The target is a DUF7770 domain-containing protein from Gloeophyllaceae.

Target sequence: MESYPEPVLDDRTSDIRDKPLSSVTIWCTSGNLHHWISSYKLVDQIVVAPKQTIAGISMNMHQPLEHEFHTGEETNLFGSLHIHLRTAEKGLVSRRSGVLEEIKFLCTITVRDIVDLVLAERRQYYMFSPLGSGCLYWQLQLLRAYVSKGWIKGTDVDKAIGSIEKYAKENEAKVPFPPVEGQFYDPPM

Starting minibinder sequence: MKEMYSESGVKKKNAKEIAKELVKKKFGVEVAEIKLQIIDDGEYAYAYVKLKGKDEIVYFLFELKDN

Structure prediction before any mutation:
């Protein structure tokens, strides 16, 4: 029997499910592997402890190491969606990332709204390309879903894609463009 | 849907010990194996923890502390 990765959520996400988000920012890590992540800014930051302030959440579609326990294989093309909080102290976006324009939400969008959309559209079920990439494509497809819902402007997504293309040209050995496509799959219910 | 438990102020070298301690505190069981995946240019780590005697993985998010 095949098992498919389930989304993994920061256990504190339930505390902020009804909190509004002002924007989404797509960004990448700058190390040897450029990995694309989206961060979602809370309208109002939440102090949960001294020097621990929740600034928002991130969505990270990635290849988890857990497959090494179950299959003995070093690589697994099935992605795993991780959703976790980001603090103001560490930053909503890594300070080492490329700088991309923030895309503002056109209406009141909560943490619950974006999580529910991802799950309802079954976007957690994503397989990376055998060429070893696909995280940027996943994020861009999600931004297009937001456009389809009227939550963000399509022209803002086009602008972000232009910025990503410029960044990719400046880093051509490490950032493929156009984005390498993974494949959404649809496991049985 | 699975939960990921977060902890801040974690030094990378202590992460496996902290995960072991948290699993014992939360579940009362011993750890069989721990894998760390450093992410976000070293700012965070995902910890994948296999529980002893179980076919179950527990997930942690560690906010890593600067050296």
């Amino acid at each position: 029997m095949e098992s498919y990765p389930e989304p993994v959520l920061d256990d504190r996400t339930s505390d902020i499910r009804d909190k509004p988000l002002s924007s989404v920012t797509i960004w990448c890590t700058s190390g040897n592997l450029h990995h694309w992540i989206s961060s979602y800014k809370l309208v109002d930051q939440i102090v949960v402890a001294p020097k621990q302030t929740i600034a928002g959440i991130s969505m990270n579609m990635h290849q988890p190491l857990e497959h090494e326990f179950h299959t003995g294989e070093e690589t697994n093309l099935f992605g795993s969606l991780h959703i976790h909080l980001r603090t103001a102290e560490k930053g909503l976006v890594s300070r080492r990332s490329g700088v991309l324009e923030e895309i503002k939400f056109l209406c009141t969008i909560t943490v619950r709204d974006i999580v529910d959309l991802v799950l309802a559209e079954r976007r957690q079920y994503y397989m990376f390309s055998p060429l070893g990439s696909g995280c940027l494509y996943w994020q861009l497809q999600l931004l297009r879903a937001y456009v389809s819902k009227g939550w963000i402007k399509g022209t803002d997504v086009d602008k972000a894609i232009g910025s990503i293309e410029k960044y990719a040209k400046e880093n051509e050995a490490k950032v493929p463009f156009p984005p390498v496509e993974g494949q959404f799959y649809d496991p049985p219910m | 849907m699975k939960e990921m438990y977060s902890e801040s102020g974690v030094k990378k070298k202590n992460a496996k010990e902290i995960a072991k301690e948290l699993v014992k505190k939360k579940f009362g069981v011993e750890v069989a194996e721990i894998k760390l995946q450093i992410i976000d240019d070293g700012e965070y780590a995902y910890a994948y923890v296999k529980l002893k005697g179980k076919d179950e993985i527990v997930y942690f998010l560690f906010e890593l502390k600067d050296n």

All structures and binding changes here are computed predictions, not measurements.

## Trial 1

What is the likely effect of the binder replacements S6→N and D55→H?

Prediction: A large loss in binding, so the starting design remains the reference. S6, on the binder's first strand, hydrogen-bonds to target R12, while loop residue D55 has no lasting target contact. The variant cannot be placed reliably on the target, so contacts cannot tell us which replacement is responsible.

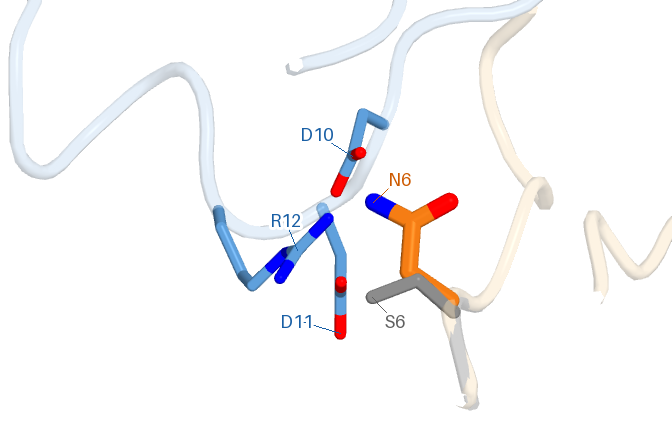
S6→N overlaid on the reference pose, with the old side chain gray, the new one orange, and target D10, D11 and R12 blue. Here and below, any dashes link polar atoms that lie close in one sampled model; some don't hold up in repeat predictions, and the text doesn't count them.

## Trial 2

Which way does binding move with K35→L and V58→K?

Prediction: Upward, and both replacements enter the reference. On the second strand, K35 forms a salt bridge with target E68 and rests against target F69; leucine instead lies against target E66. Binder Y48 also gains a hydrogen bond to target H82. Position 58, on the fourth strand, makes no steady contact either way. The salt bridge appears dispensable, though neither replacement can be credited alone.

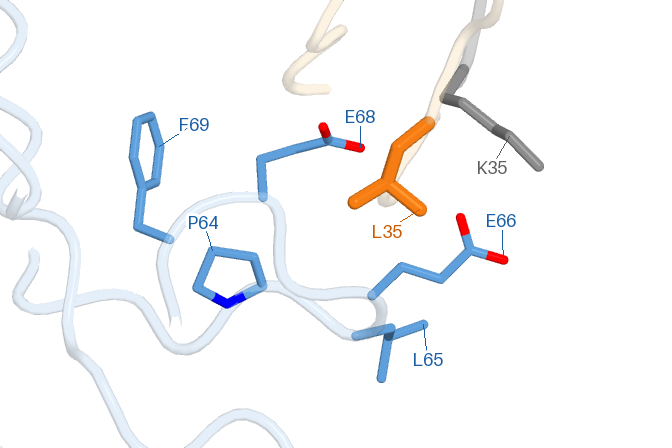
K35→L beside target L65, E66, E68 and F69.

## Trial 3

In your view, do E3→M and Y46→S make the binder stick better?

Prediction: No, binding worsens, and the reference stands. On the third strand, Y46 hydrogen-bonds to target N60 and nestles against target H62, H82 and H84. Serine only grazes H62 and H82. Losing the aromatic ring plausibly outweighs the firmer contact that M3, on the first strand, makes with target D11.

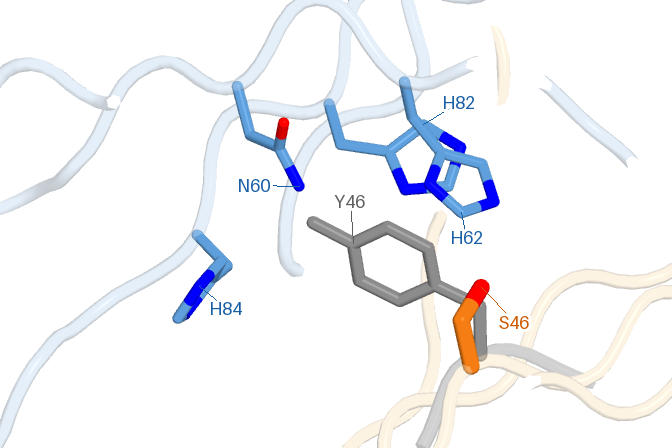
Y46→S with target N60, H62, H82 and H84.

## Trial 4

What should we expect from I57→G and Y59→I?

Prediction: Much weaker binding, so neither is kept. In the reference, these fourth-strand residues lean on target F69 and V8, respectively. The variant has no dependable bound arrangement. Smaller side chains may give up nonpolar contact, and glycine may also loosen the strand.

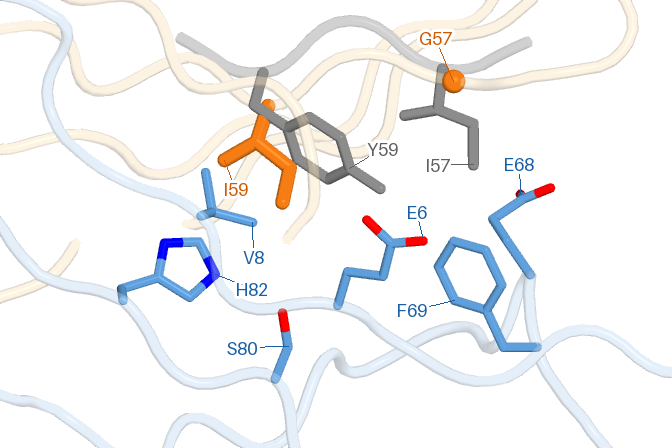
I57→G and Y59→I overlaid on the reference pose, near target V8, F69 and H82.

## Trial 5

Where does binding go with I34→V?

Prediction: It stays about level, and the reference keeps I34. Neither side chain at this second-strand position steadily touches the target, which may be why trimming a methyl group matters little.

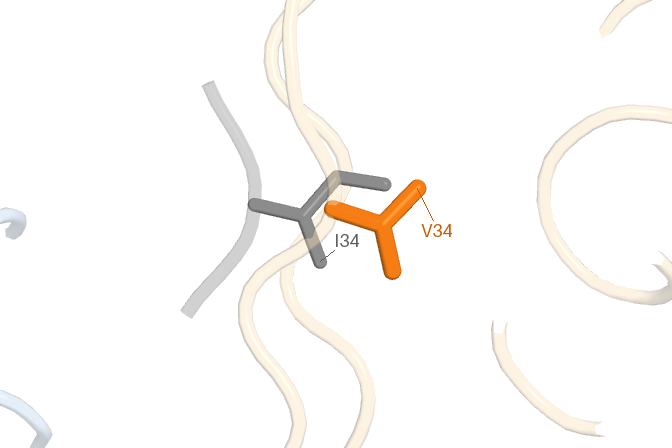
I34→V, with no target residue near enough to draw.

## Trial 6

Would you expect L64→D to tighten binding?

Prediction: No, it weakens binding greatly and is dropped. Binder L64, on the fourth strand, hydrogen-bonds to target K90 through its backbone. Aspartate could do the same, so that contact does not explain why the variant lacks a reliable placement. Perhaps a charged residue poorly suited to strands disturbs the local fold.

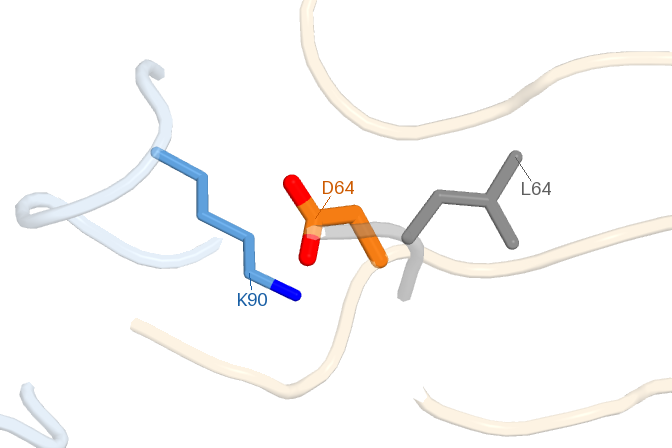
L64→D beside target K90.

## Trial 7

What is the likely result of S6→A and D41→N?

Prediction: A large loss, leaving the reference unchanged. Binder D41 sits in a loop against target T29 and R96, hydrogen-bonding to the backbone of target S30 and G31 and, through its own backbone, to R96. Asparagine removes its charge, while alanine removes the S6 hydroxyl near target R12. With no trustworthy complex for the variant, this trial cannot separate the two effects.

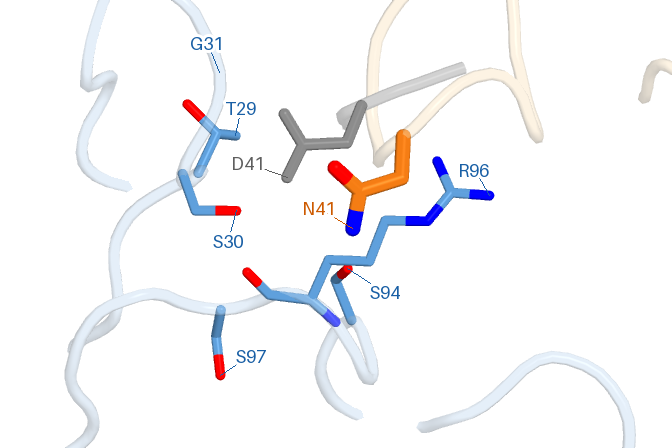
D41→N overlaid on the reference pose, near target T29, S30, G31 and R96.

## Trial 8

In which direction do S6→K and E43→G push binding?

Prediction: Sharply downward, and both are discarded. K6 touches target R12 but trades a hydrogen bond for two positive charges side by side. On the third strand, G43 loses the salt bridge from E43 to target K90 and scarcely reaches that residue. Both changes plausibly worsen the charge match.

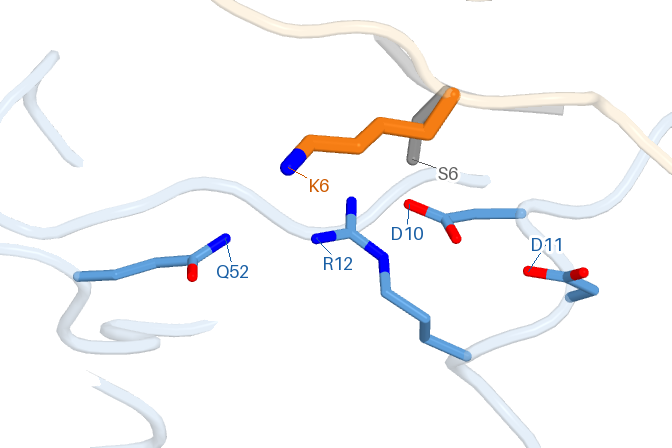
S6→K with target D10, D11, R12 and Q52.

## Trial 9

Does the binder hold on better with K2→W and Y44→F?

Prediction: No, it does far worse, so the reference stays. Binder K2 pairs backbone to backbone with target P7 and L9 and touches target E6 and V8. Binder Y44 lies against target H84, R86 and K90. The variant's placement is uncertain; added bulk on the first strand or the missing hydroxyl on the third could be the cause.

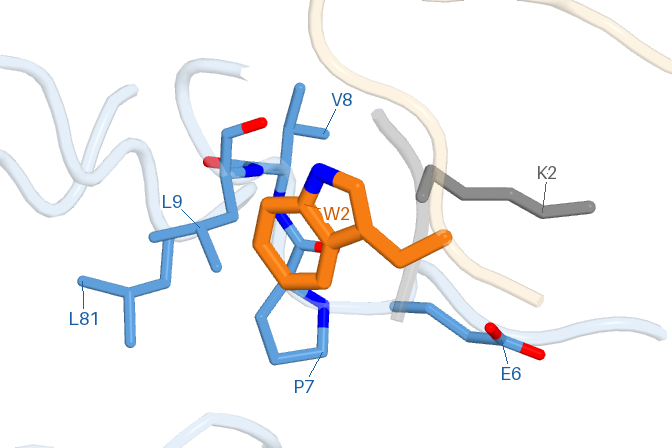
K2→W overlaid on the reference pose, near target E6, P7, V8 and L9.

## Trial 10

What are S6→R and D41→S likely to do?

Prediction: Weaken binding greatly, so neither carries forward. No convincing complex emerges, leaving only the old contacts as a guide. Arginine may repel target R12, and serine may lack the reach and charge that suit D41 to target T29, S30, G31 and R96.

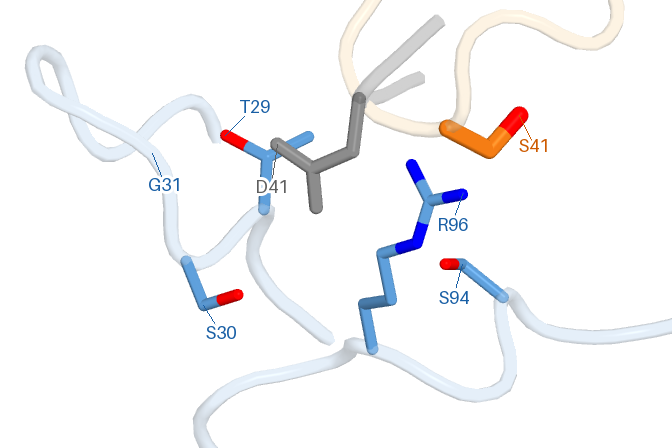
D41→S overlaid on the reference pose, near target T29, S30, G31 and R96.

## Trial 11

Which way does E43→D shift binding?

Prediction: Upward, and D43 joins the reference. The shorter acid still touches target K90, but its salt bridge moves to target R96. Binder E63 also gains a hydrogen bond to target T87, while binder D41 loses one to target G31. Keeping the charge on a shorter side chain seems to suit this basic patch.

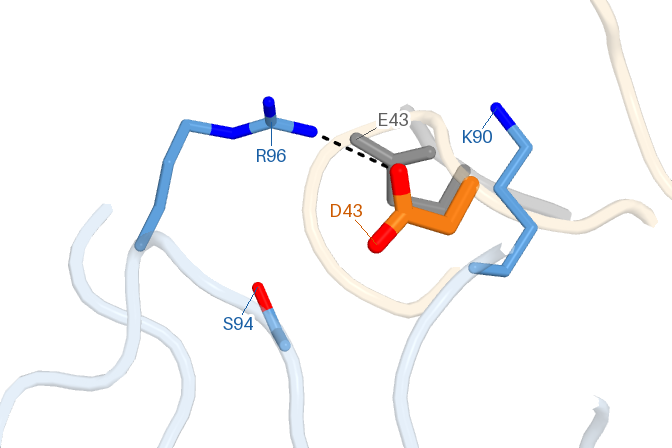
E43→D with target K90, S94 and R96.

## Trial 12

Do you think S6→A and S8→P improve the binder's grip?

Prediction: Yes, binding improves, and the reference takes both. A6 gives up the hydrogen bond to target R12 but rests against it, and its backbone hydrogen-bonds to target D11. Further along the first strand, P8 settles against target Q52, which serine only brushes. Either replacement could supply the gain. Since alanine is tolerated here, D41→N becomes the likelier culprit in trial 7.

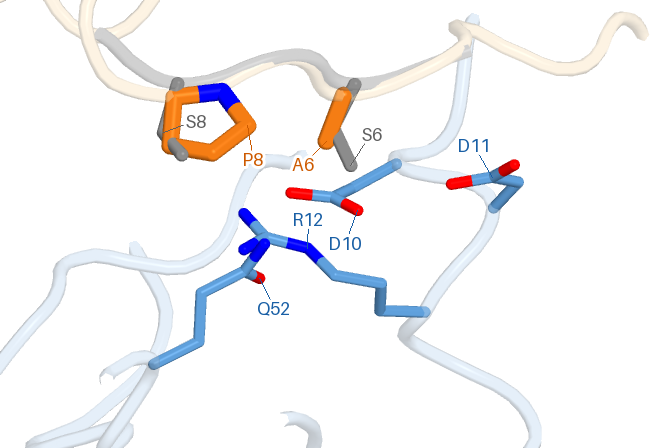
S6→A and S8→P with target D10, D11, R12 and Q52.

## Trial 13

What is the probable effect of M4→F and D41→E?

Prediction: A large loss, and the reference holds. Binder M4 pairs with the backbone of target L9 and D11 and contacts target V8, L9, D10 and H82. Binder D41 now hydrogen-bonds to target S30, S94 and R96. The variant cannot be positioned with confidence. Both new side chains are larger, so either may crowd a close fit, even though glutamate keeps the charge.

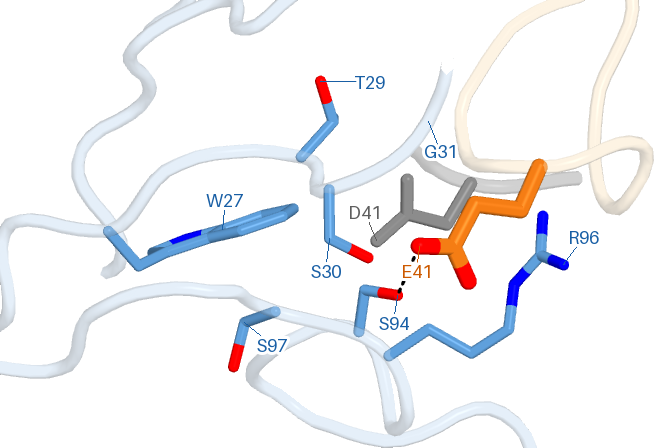
D41→E among target T29, S30, S94 and R96.

## Trial 14

Does binding rise, fall or stay flat with L35→V and I39→M?

Prediction: It falls, and both are set aside. On the second strand, V35 keeps leucine's contact with target L65 and adds target H67. M39 reaches target H62, whereas I39 only skims target H84. However, the binder loses hydrogen bonds from A6 to target D11 and from D40 to target H84, along with the P8 contact to target Q52. These losses may outweigh the local additions.

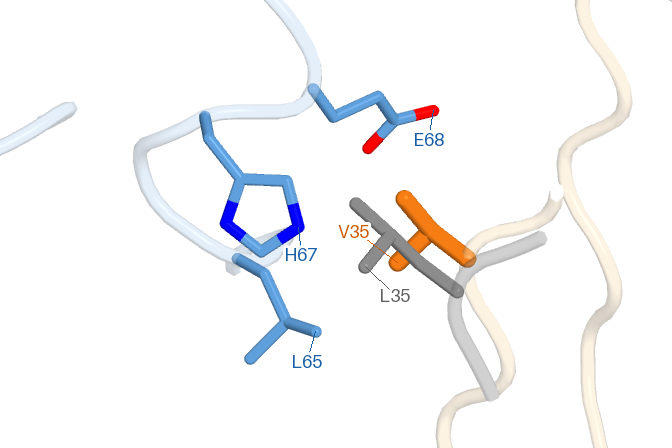
L35→V with target L65, H67 and E68.

## Trial 15

Would you say Y44→I and Y59→V help the binder stick?

Prediction: No, binding becomes far weaker, and neither is adopted. Y44 lies against target R86 and K90 and hydrogen-bonds to the backbone of target T87; isoleucine makes only glancing contact with target H84 and R86. V59 still touches target V8, as Y59 does. This points toward position 44 without isolating it, and first-strand contacts slip as well.

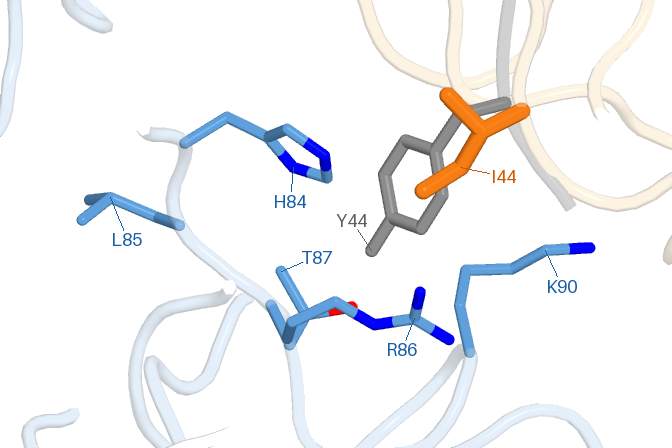
Y44→I with target H84, R86, T87 and K90.

## What this target wants

The best design is the reference from trial 12, carrying S6→A, S8→P, K35→L, E43→D and V58→K. It is predicted to bind far better than the start, with a confidently modelled interface.

Final sequence: MKEMYAEPGVKKKNAKEIAKELVKKKFGVEVAEILLQIIDDGDYAYAYVKLKGKDEIKYFLFELKDN

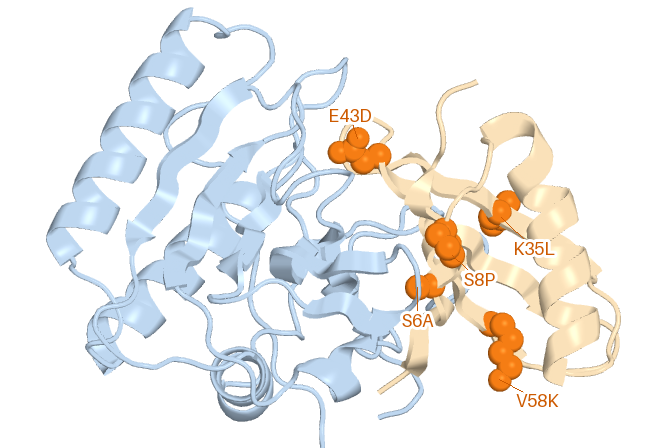
The final complex, with the target pale blue, the binder pale orange, and side chains that differ from the start as orange spheres.

The predictions favor a first strand that pairs with target P7, L9 and D11 through binder K2 and M4. They favor a small alanine at position 6, beside target R12, together with proline at 8 against target Q52.

They also favor acids at binder positions 40, 41 and 43, facing target R86, K90 and R96. Aspartate beats glutamate at 43, and in the final model both D40 and D43 form salt bridges with target R86. Binder Y46 and Y48 meet the target's histidines around H62 and H82, while Y44 offers both a ring and a hydrogen bond near target R86 and T87. Binder L35 and I57 supply nonpolar contact with target L65 and F69.

The predictions argue against positive charge at binder position 6, replacing D41, shrinking the interface tyrosines, and putting glycine in the strands, although all these lessons come from paired replacements. The most direct warning is against aspartate at binder position 64, which alone causes a large predicted loss.